The target was a rhodanese domain-containing protein from Abiotrophia.

Target sequence: MRELADLRAVEDFKAQNPEGLVIDVRSQADYEEGHMEGALHHPEETILTDLADRDKTLPIAVYCNRGIKSRRVAQSLEAAGFSNIYNYTPGLKG

Starting nanobody, numbered sequentially along the chain: EVQLVESGGGLVQAGGSLRLSCVASGIEISNAVLAWYRQPPGNERDWVATIFRGLTFYADSVKGRFTVSRDNAKNTLYLQMNSLEPEDTATYYCWDVENDIWGQGTLVTVSS

Here is the predicted structure of the unmutated complex.
């Protein structure tokens, strides 16, 4: 996967990939308390099922609170054949 | 502790078949993200196939020839390899993606 080191990199990702997805992989409770503007919610437990029918070349950036859970998710997505995965390394609390 | 042990590798003629097994302990595989990777001699590990519940995913190079499956009662992941080619020669590893645990690998050699 590719790393997004800061919020500027996330904005560049969105600008370069208007059809790309930004995905919050935290719990429902965390997502409801606050999330990146425009982010979709797909928890770690369901994301492979939720995205099973999506184009595997679709640009996807994932994030969580500290970049650890989202790195695992990025690995699982790559192991499912997704070729254009980004991880927001700092997370919302880093 | 999670352990994965691969078996079933060996020497096979081109066009042949093998079934690899990966026996897991320390986890229940029914909800795990489990993958097969392979490392050709002198190369990096390449993704082969992944299973998660009822979903299966395959690399293009093996699609239609390889089938990943599991037996939850035996806590075992399988890779059925048909129509083997010399370029399938590699050490095959199973990987518990979420726990980042690898097996020791099992060698598959496909001769022409």
């Amino acid at each position: 996967m590719r790393e997004l080191a800061d919020l500027r990199a996330v904005e560049d990702f969105k600008a370069q990939n208007p059809e790309g997805l930004v995905i919050d992989v935290r719990s429902q409770a965390d997502y409801e308390e606050g999330h990146m503007e425009g982010a979709l919610h797909h928890p770690e437990e369901t994301i492979l099922t939720d995205l099973a029918d999506r184009d595997k070349t679709l640009p996807i950036a994932v994030y969580c609170n500290r970049g650890i859970k989202s790195r695992r998710v990025a690995q699982s997505l790559e192991a499912a054949g997704f070729s254009n995965i980004y991880n927001y390394t700092p997370g919302l609390k880093g | 502790e999670v352990q994965l042990v691969e078996s079933g590798g060996g020497l096979v003629q081109a066009g042949g078949s093998l079934r690899l097994s990966c026996v897991a302990s320390g986890i229940e595989i029914s909800n795990a993200v489990l993958a097969w990777y392979r490392q050709p001699p002198g190369n990096e590990r390449d993704w082969v196939a992944t299973i998660f519940r009822g979903l299966t995913f395959y690399a293009d190079s093996v699609k239609g020839r390889f089938t990943v499956s599991r037996d939850n009662a035996k806590n075992t992941l399988y890779l059925q390899m048909n129509s083997l080619e010399p370029e399938d020669t590699a050490t095959y590893y199973c990987w518990d993606v979420e726990n980042d645990i690898w097996g020791q690998g099992t060698l598959v050699t496909v001769s022409s």

All structures and binding outcomes here are computed predictions, with no measurements behind them.

## Trial 1: Positions 50 and 52

Swapping Thr50 to Phe and Phe52 to Leu in the binder's CDR2 gave a design that ranked far worse than the starting nanobody, which remained the incumbent. Thr50 had hydrogen-bonded to the backbone of target Ala79, and Phe52 had rested against target Leu48. The variant could not be placed reliably. A phenyl ring cannot replace a hydroxyl's hydrogen bond, and leucine offers less surface than phenylalanine, so either swap may have hurt.

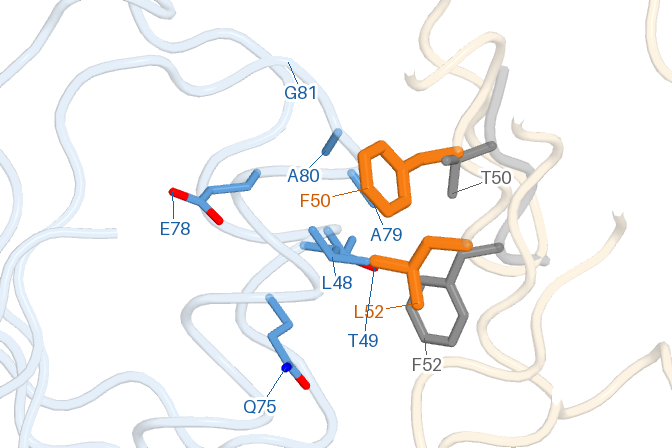
Thr50 to Phe and Phe52 to Leu are overlaid on the earlier pose, with old side chains gray, new ones orange and target residues, including Leu48 and Ala79, blue. Here and below, any dashes link polar atoms that lie close in one sampled model; some don't hold up in repeat predictions, and the text doesn't count them.

## Trial 2: Positions 53 and 57

With Arg53 to Gly and Phe57 to Tyr, the binder scored far below the incumbent. Arg53 had only grazed target Glu45, while Phe57 had lain against target Lys56 and Ala80. No dependable pose emerged to show new contacts. Glycine may have loosened CDR2, or the added hydroxyl may have suited the ring's surroundings poorly.

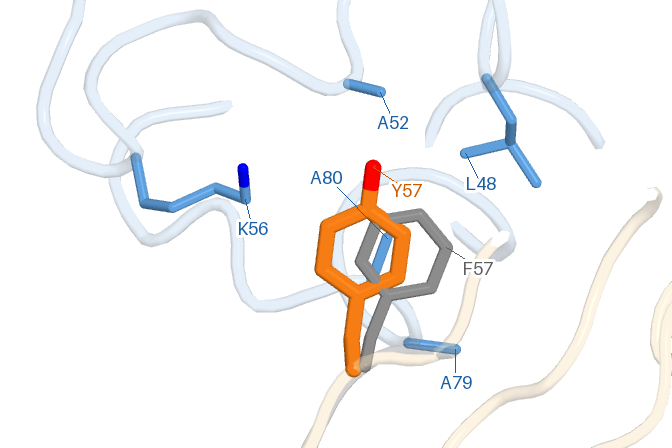
Phe57 to Tyr is superimposed on the earlier pose, near target Ala52, Lys56 and Ala80.

## Trial 3: Positions 50 and 57

The binder swaps Thr50 to Asp and Phe57 to Thr were predicted to destabilize the complex greatly. The binding geometry became uncertain, but the old contacts suggested possible costs. Aspartate would put a charge where Thr50 had fitted against target Ala79, and threonine would probably fall short of target Lys56 and Ala80, which the ring had reached.

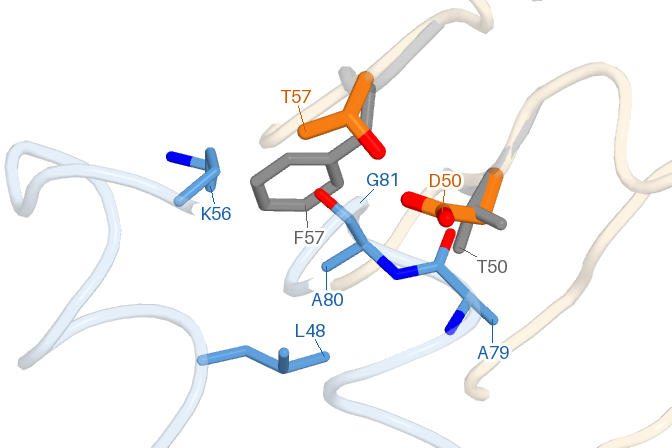
Thr50 to Asp and Phe57 to Thr are laid onto the earlier pose beside target Lys56, Ala79 and Ala80.

## Trial 4: Positions 28 and 98

A binder carrying Glu28 to Thr in CDR1 and Glu98 to Tyr in CDR3 was predicted to bind far better, and it became the incumbent. Position 28 made no lasting target contact with either side chain. Glu98, however, had sat close to the like charge of target Glu44. Tyr98 hydrogen-bonded to that residue's backbone and packed against target Glu44, Arg72 and Ser76. Trading repulsion for a neutral aromatic contact seemed the likeliest explanation, although neither swap was tested alone.

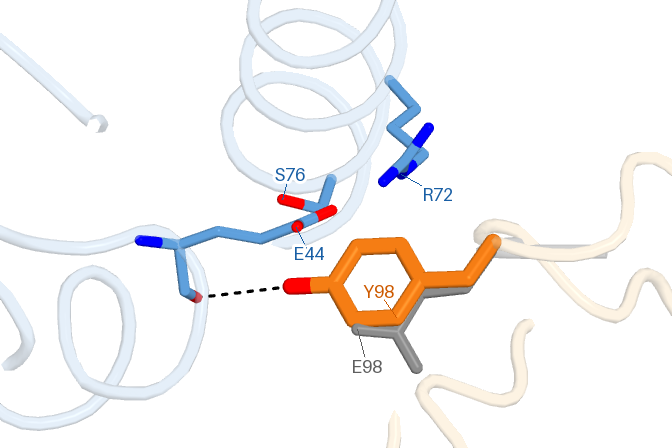
Glu98 to Tyr is shown with target Glu44, Arg72 and Ser76.

## Trial 5: Positions 57 and 98

Changing the binder's Phe57 to Tyr and Tyr98 to His left it ranking far worse than the new incumbent. In that incumbent, Phe57 touched target Ala52 and Ala80, and Tyr98 reached the backbone of target Glu44. The variant had no trustworthy pose. The shorter histidine might have missed the tyrosine's contacts, but its effect could not be separated from the change at 57.

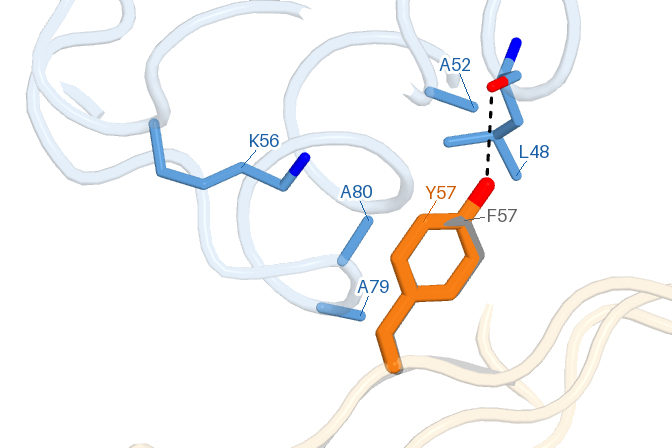
Phe57 to Tyr appears among target Leu48, Ala52, Lys56 and Ala80.

## Trial 6: Position 57

On its own, the binder swap Phe57 to Pro scored far below the incumbent. It removed the ring that had covered target Ala52 and Ala80, and no convincing placement was found. Lost nonpolar packing was a plausible cause, though proline also restricts the backbone and may have distorted this end of CDR2.

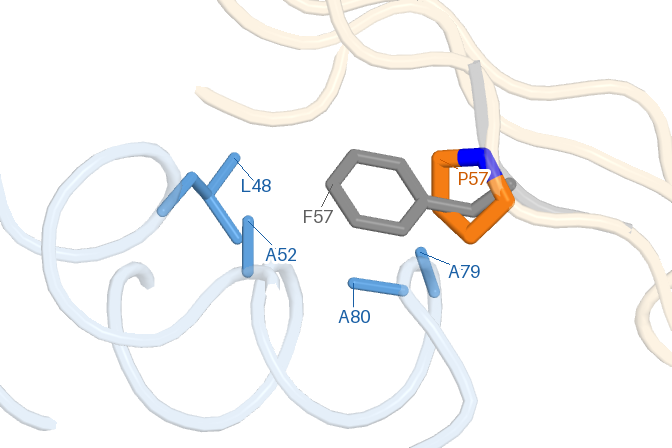
Phe57 to Pro is overlaid on the earlier pose near target Leu48, Ala52 and Ala80.

## Trial 7: Positions 54 and 100

Together, Gly54 to Glu and Asp100 to Asn in the binder were predicted to stabilize the complex, and both were carried forward. Neither position touched the target consistently before or after, so the contacts did not explain the gain. An effect on loop shape or charge distribution was possible.

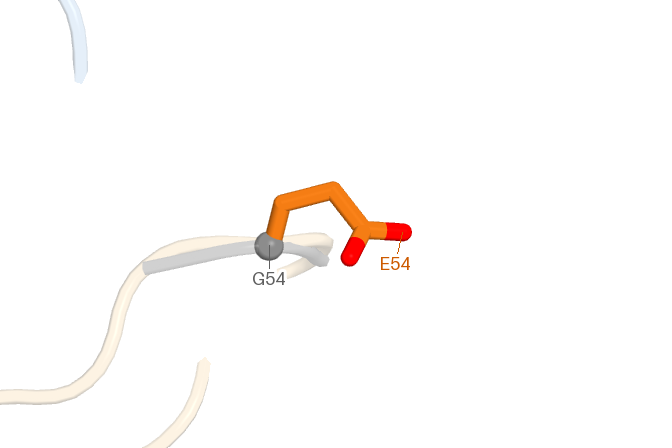
Gly54 to Glu is shown with no target residue near enough to draw.

## Trial 8: Positions 52 and 57

The binder was predicted to bind far worse after Phe52 to Met and Phe57 to Tyr. The original rings had met nonpolar target side chains, Phe52 at Leu48 and Phe57 at Ala52 and Ala80. The variant's pose was unresolved. Flexible methionine may have been a poor substitute for a rigid ring, and tyrosine again added polarity at 57.

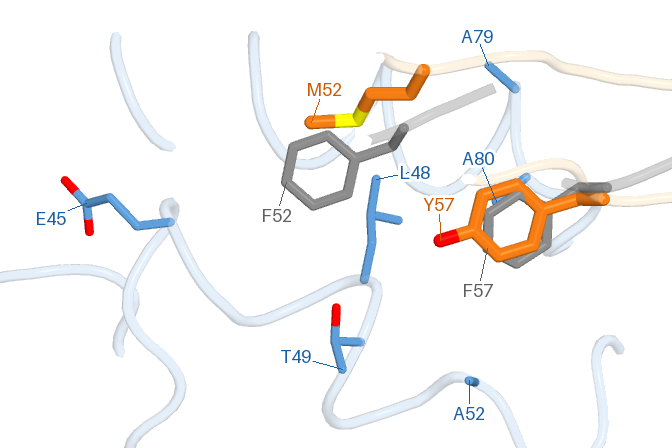
Phe52 to Met and Phe57 to Tyr are drawn with target Leu48, Ala52 and Ala80.

## Trial 9: Position 56

Swapping the binder's Thr56 to Gln left the ranking essentially unchanged, and the incumbent was kept. Neither side chain held a contact with the target, which was consistent with a tolerant position lying between the binder's contact residues Leu55 and Phe57.

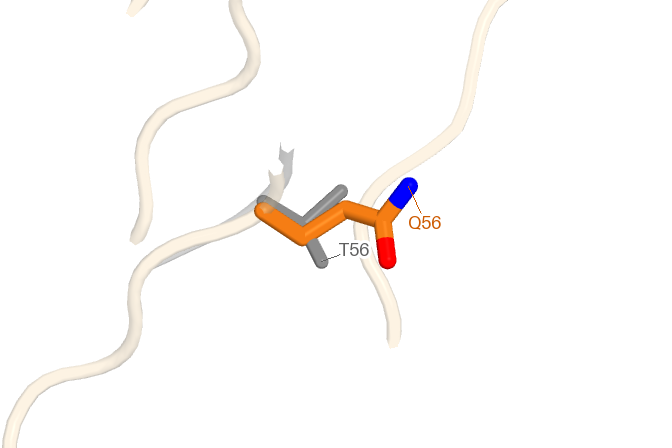
Thr56 to Gln appears without any target residue in drawing range.

## Trial 10: Positions 33 and 53

Val33 to Gly, paired with Arg53 to Tyr, made the binder score far below the incumbent. Val33 had leaned on target Leu48, and Arg53 had brushed target Glu45. New contacts could not be assigned with confidence. Glycine would remove the side chain that met the leucine, though the bulky ring at 53 might also have interfered.

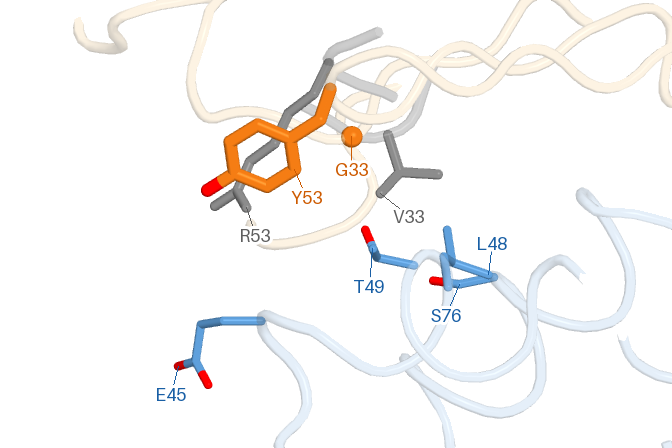
Val33 to Gly and Arg53 to Tyr are shown near target Glu45, Leu48 and Ser76.

## Trial 11: Positions 33 and 53

The binder with Val33 to Thr and Arg53 to Asn ranked far worse than the incumbent. Thr33 kept only a glancing contact with target Leu48, and Asn53 lost the arginine's light touch on target Glu45. Binder Leu55 also came away from target Ala52. Since threonine is close to valine in shape, the result hinted that position 33 needed to be nonpolar, but the loss of Arg53 remained an alternative explanation.

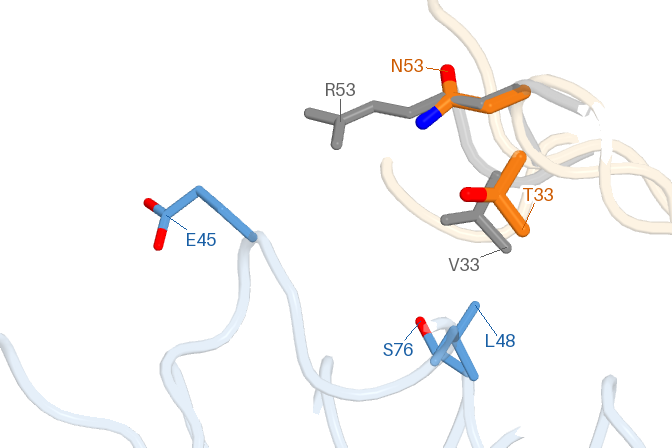
Val33 to Thr and Arg53 to Asn are seen beside target Glu45, Leu48 and Ser76.

## Trial 12: Positions 57 and 95

A large destabilization of the complex was predicted for the binder swaps Phe57 to Leu and Trp95 to Arg. Phe57 had contacted target Ala52 and Ala80, and Trp95 had lain against target Gln75. The variant settled into no reliable pose. Leucine kept the nonpolar character without the flat ring, while arginine replaced a broad aromatic face with a flexible charge. Either could have weakened the packing.

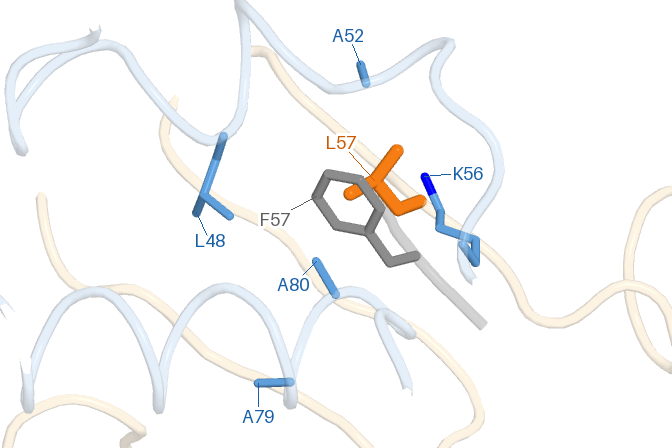
Phe57 to Leu is drawn with target Ala52, Lys56 and Ala80.

## Trial 13: Positions 53 and 97

Arg53 to Lys and Val97 to Thr yielded a binder that scored far below the incumbent. Lys53 skimmed target Glu45 much as arginine had. Val97 had packed against target Gln75 and Ser76, whereas Thr97 kept the serine contact, added a hydrogen bond to it and lost the glutamine. Binder Val33 also gained contact with target Ser76. The new bond may not have repaid the cost of taking a hydroxyl out of water, though the lysine could have contributed too.

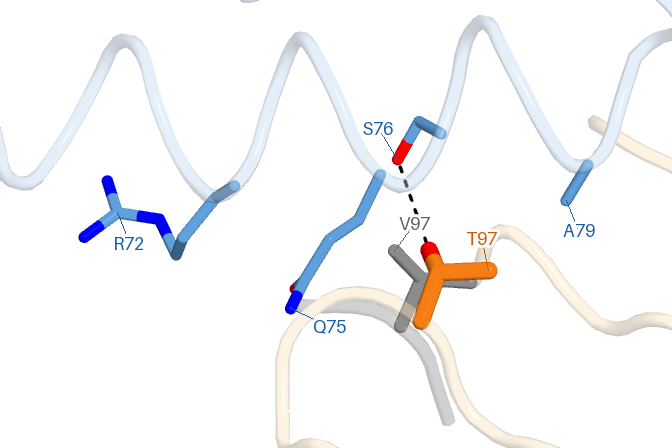
Val97 to Thr is shown against target Arg72, Gln75, Ser76 and Ala79.

## Trial 14: Position 32

The single swap Ala32 to Asp in the binder's CDR1 ranked better, and this design became the incumbent. Residue 32 had no persistent target contact in either form. Its neighbour Val33 gained contact with target Ser76, while binder Phe57 lost target Ala52. This suggested a small shift in seating, but the contacts gave no clear reason for the improvement.

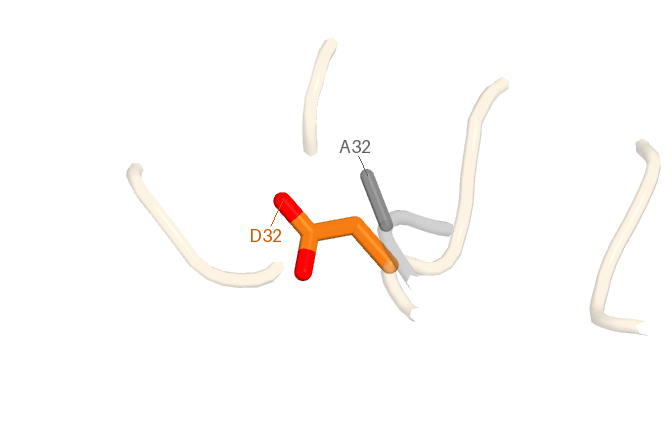
Ala32 to Asp is pictured with no target residue close enough to include.

## Trial 15: Position 57

Made alone, Phe57 to Tyr gave a nanobody predicted to bind far worse than the incumbent. Phe57 had rested on target Ala80. Tyr57 kept that contact, added target Lys56 and hydrogen-bonded to the backbone of target Leu48, so the contacts by themselves did not account for the loss. Burying the hydroxyl may have cost more than its bond returned. The swap could therefore have contributed to the losses in trials 2, 5 and 8.

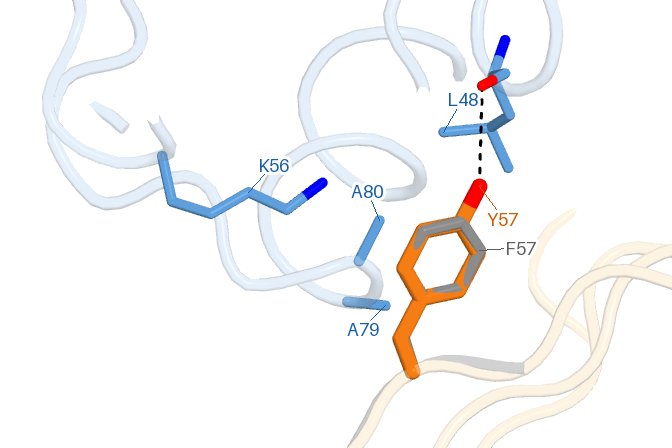
Phe57 to Tyr is shown with target Leu48, Lys56, Ala79 and Ala80.

## Trial 16: Positions 57 and 97

Combining Phe57 to Tyr with Val97 to Ile in the binder was predicted to destabilize the complex severely. Tyr57 stayed on target Ala80, and Ile97 added target Arg72 to the valine's contacts with Gln75 and Ser76. Binder Leu55 lost its hold on target Ala52. Because the tyrosine alone had produced a large drop, this trial said little about isoleucine.

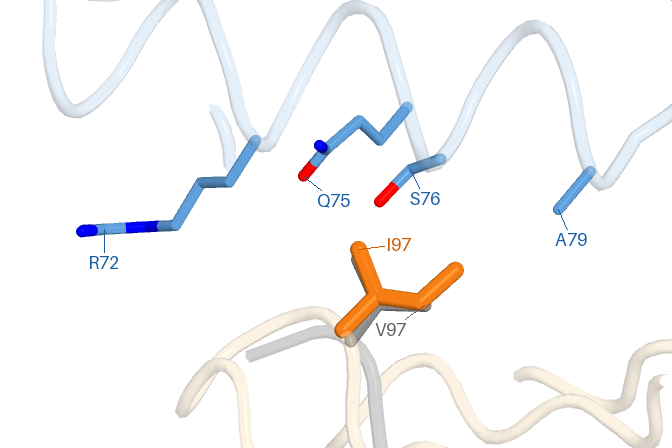
Val97 to Ile appears beside target Arg72, Gln75 and Ser76.

## Trial 17: Position 52

After Phe52 to Ser, the binder ranked far worse than the incumbent. The ring had packed against target Leu48, which the small polar serine scarcely reached, and binder Leu55 slipped off target Ala52. This isolated swap suggested that a large nonpolar side chain at 52 both covered the target leucine and helped seat CDR2.

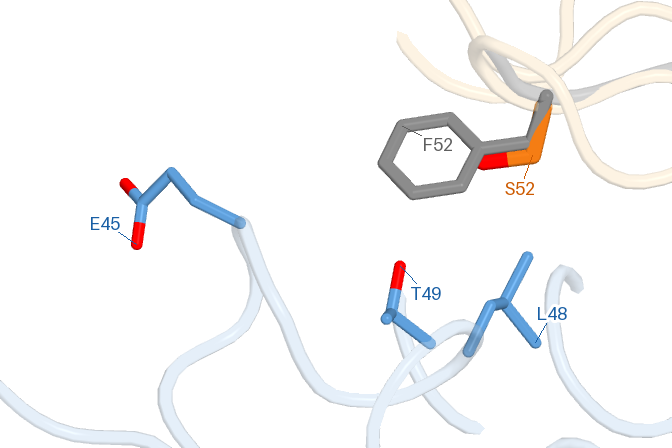
Phe52 to Ser is drawn near target Glu45, Leu48 and Thr49.

## Trial 18: Position 55

The binder swap Leu55 to Gln scored below the incumbent and was not kept. Leucine had nestled against target Thr49 and Ala52, whereas glutamine made only faint contact with them. Its polar amide was probably a poorer match for their methyl groups.

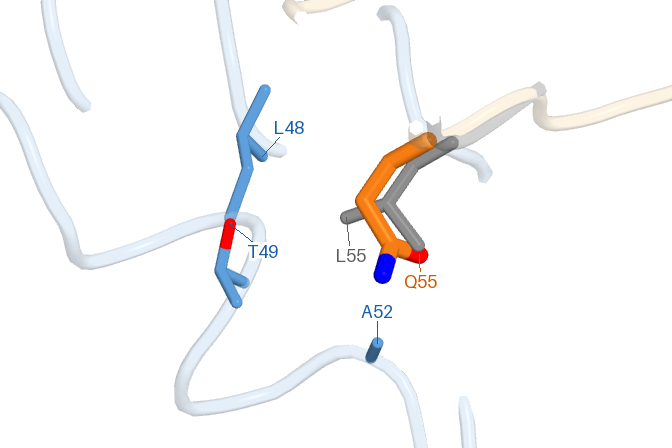
Leu55 to Gln is shown alongside target Leu48, Thr49 and Ala52.

## The resulting design

The best design was the incumbent from trial 14, which carried Glu28 to Thr, Ala32 to Asp, Gly54 to Glu, Glu98 to Tyr and Asp100 to Asn. It ranked far better than the start, and its interface was predicted with confidence.

Final sequence: EVQLVESGGGLVQAGGSLRLSCVASGITISNDVLAWYRQPPGNERDWVATIFRELTFYADSVKGRFTVSRDNAKNTLYLQMNSLEPEDTATYYCWDVYNNIWGQGTLVTVSS

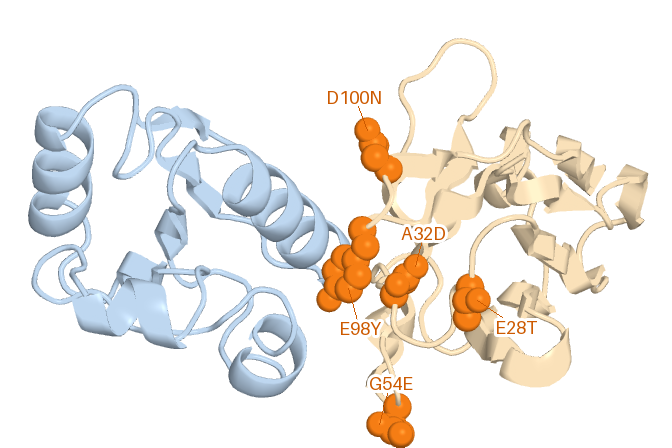
The whole final complex is shown with the target pale blue, the binder pale orange and the side chains that differ from the start as orange spheres.

The predictions favored a binder that met target Leu48, Thr49, Ala52 and Ala80 with nonpolar side chains. Single swaps supported phenylalanine at binder positions 52 and 57 and leucine at 55. Val33, on target Leu48 and Ser76, was supported only by paired swaps. The same was true of binder Trp95 and Val97 around target Gln75, and of binder Thr50, which hydrogen-bonded to the backbone of target Ala79. Framework Trp47 bonded to that backbone too and covered target Ala79 to Gly81, but it was never varied.

Near target Glu44, the predictions favored tyrosine over an acid at binder position 98, with the caveat that it arrived alongside Thr28. In the final model it still packed against Glu44, although its earlier hydrogen bond was no longer seen. The other gains came from positions without steady target contacts and remained unexplained.

The changes to avoid, by these predictions, were shrinking the nonpolar contact residues of CDR2 or making them polar, and probably placing a negative charge beside target Glu44. Even a lone hydroxyl added to binder Phe57 was strongly disfavored, despite forming a hydrogen bond.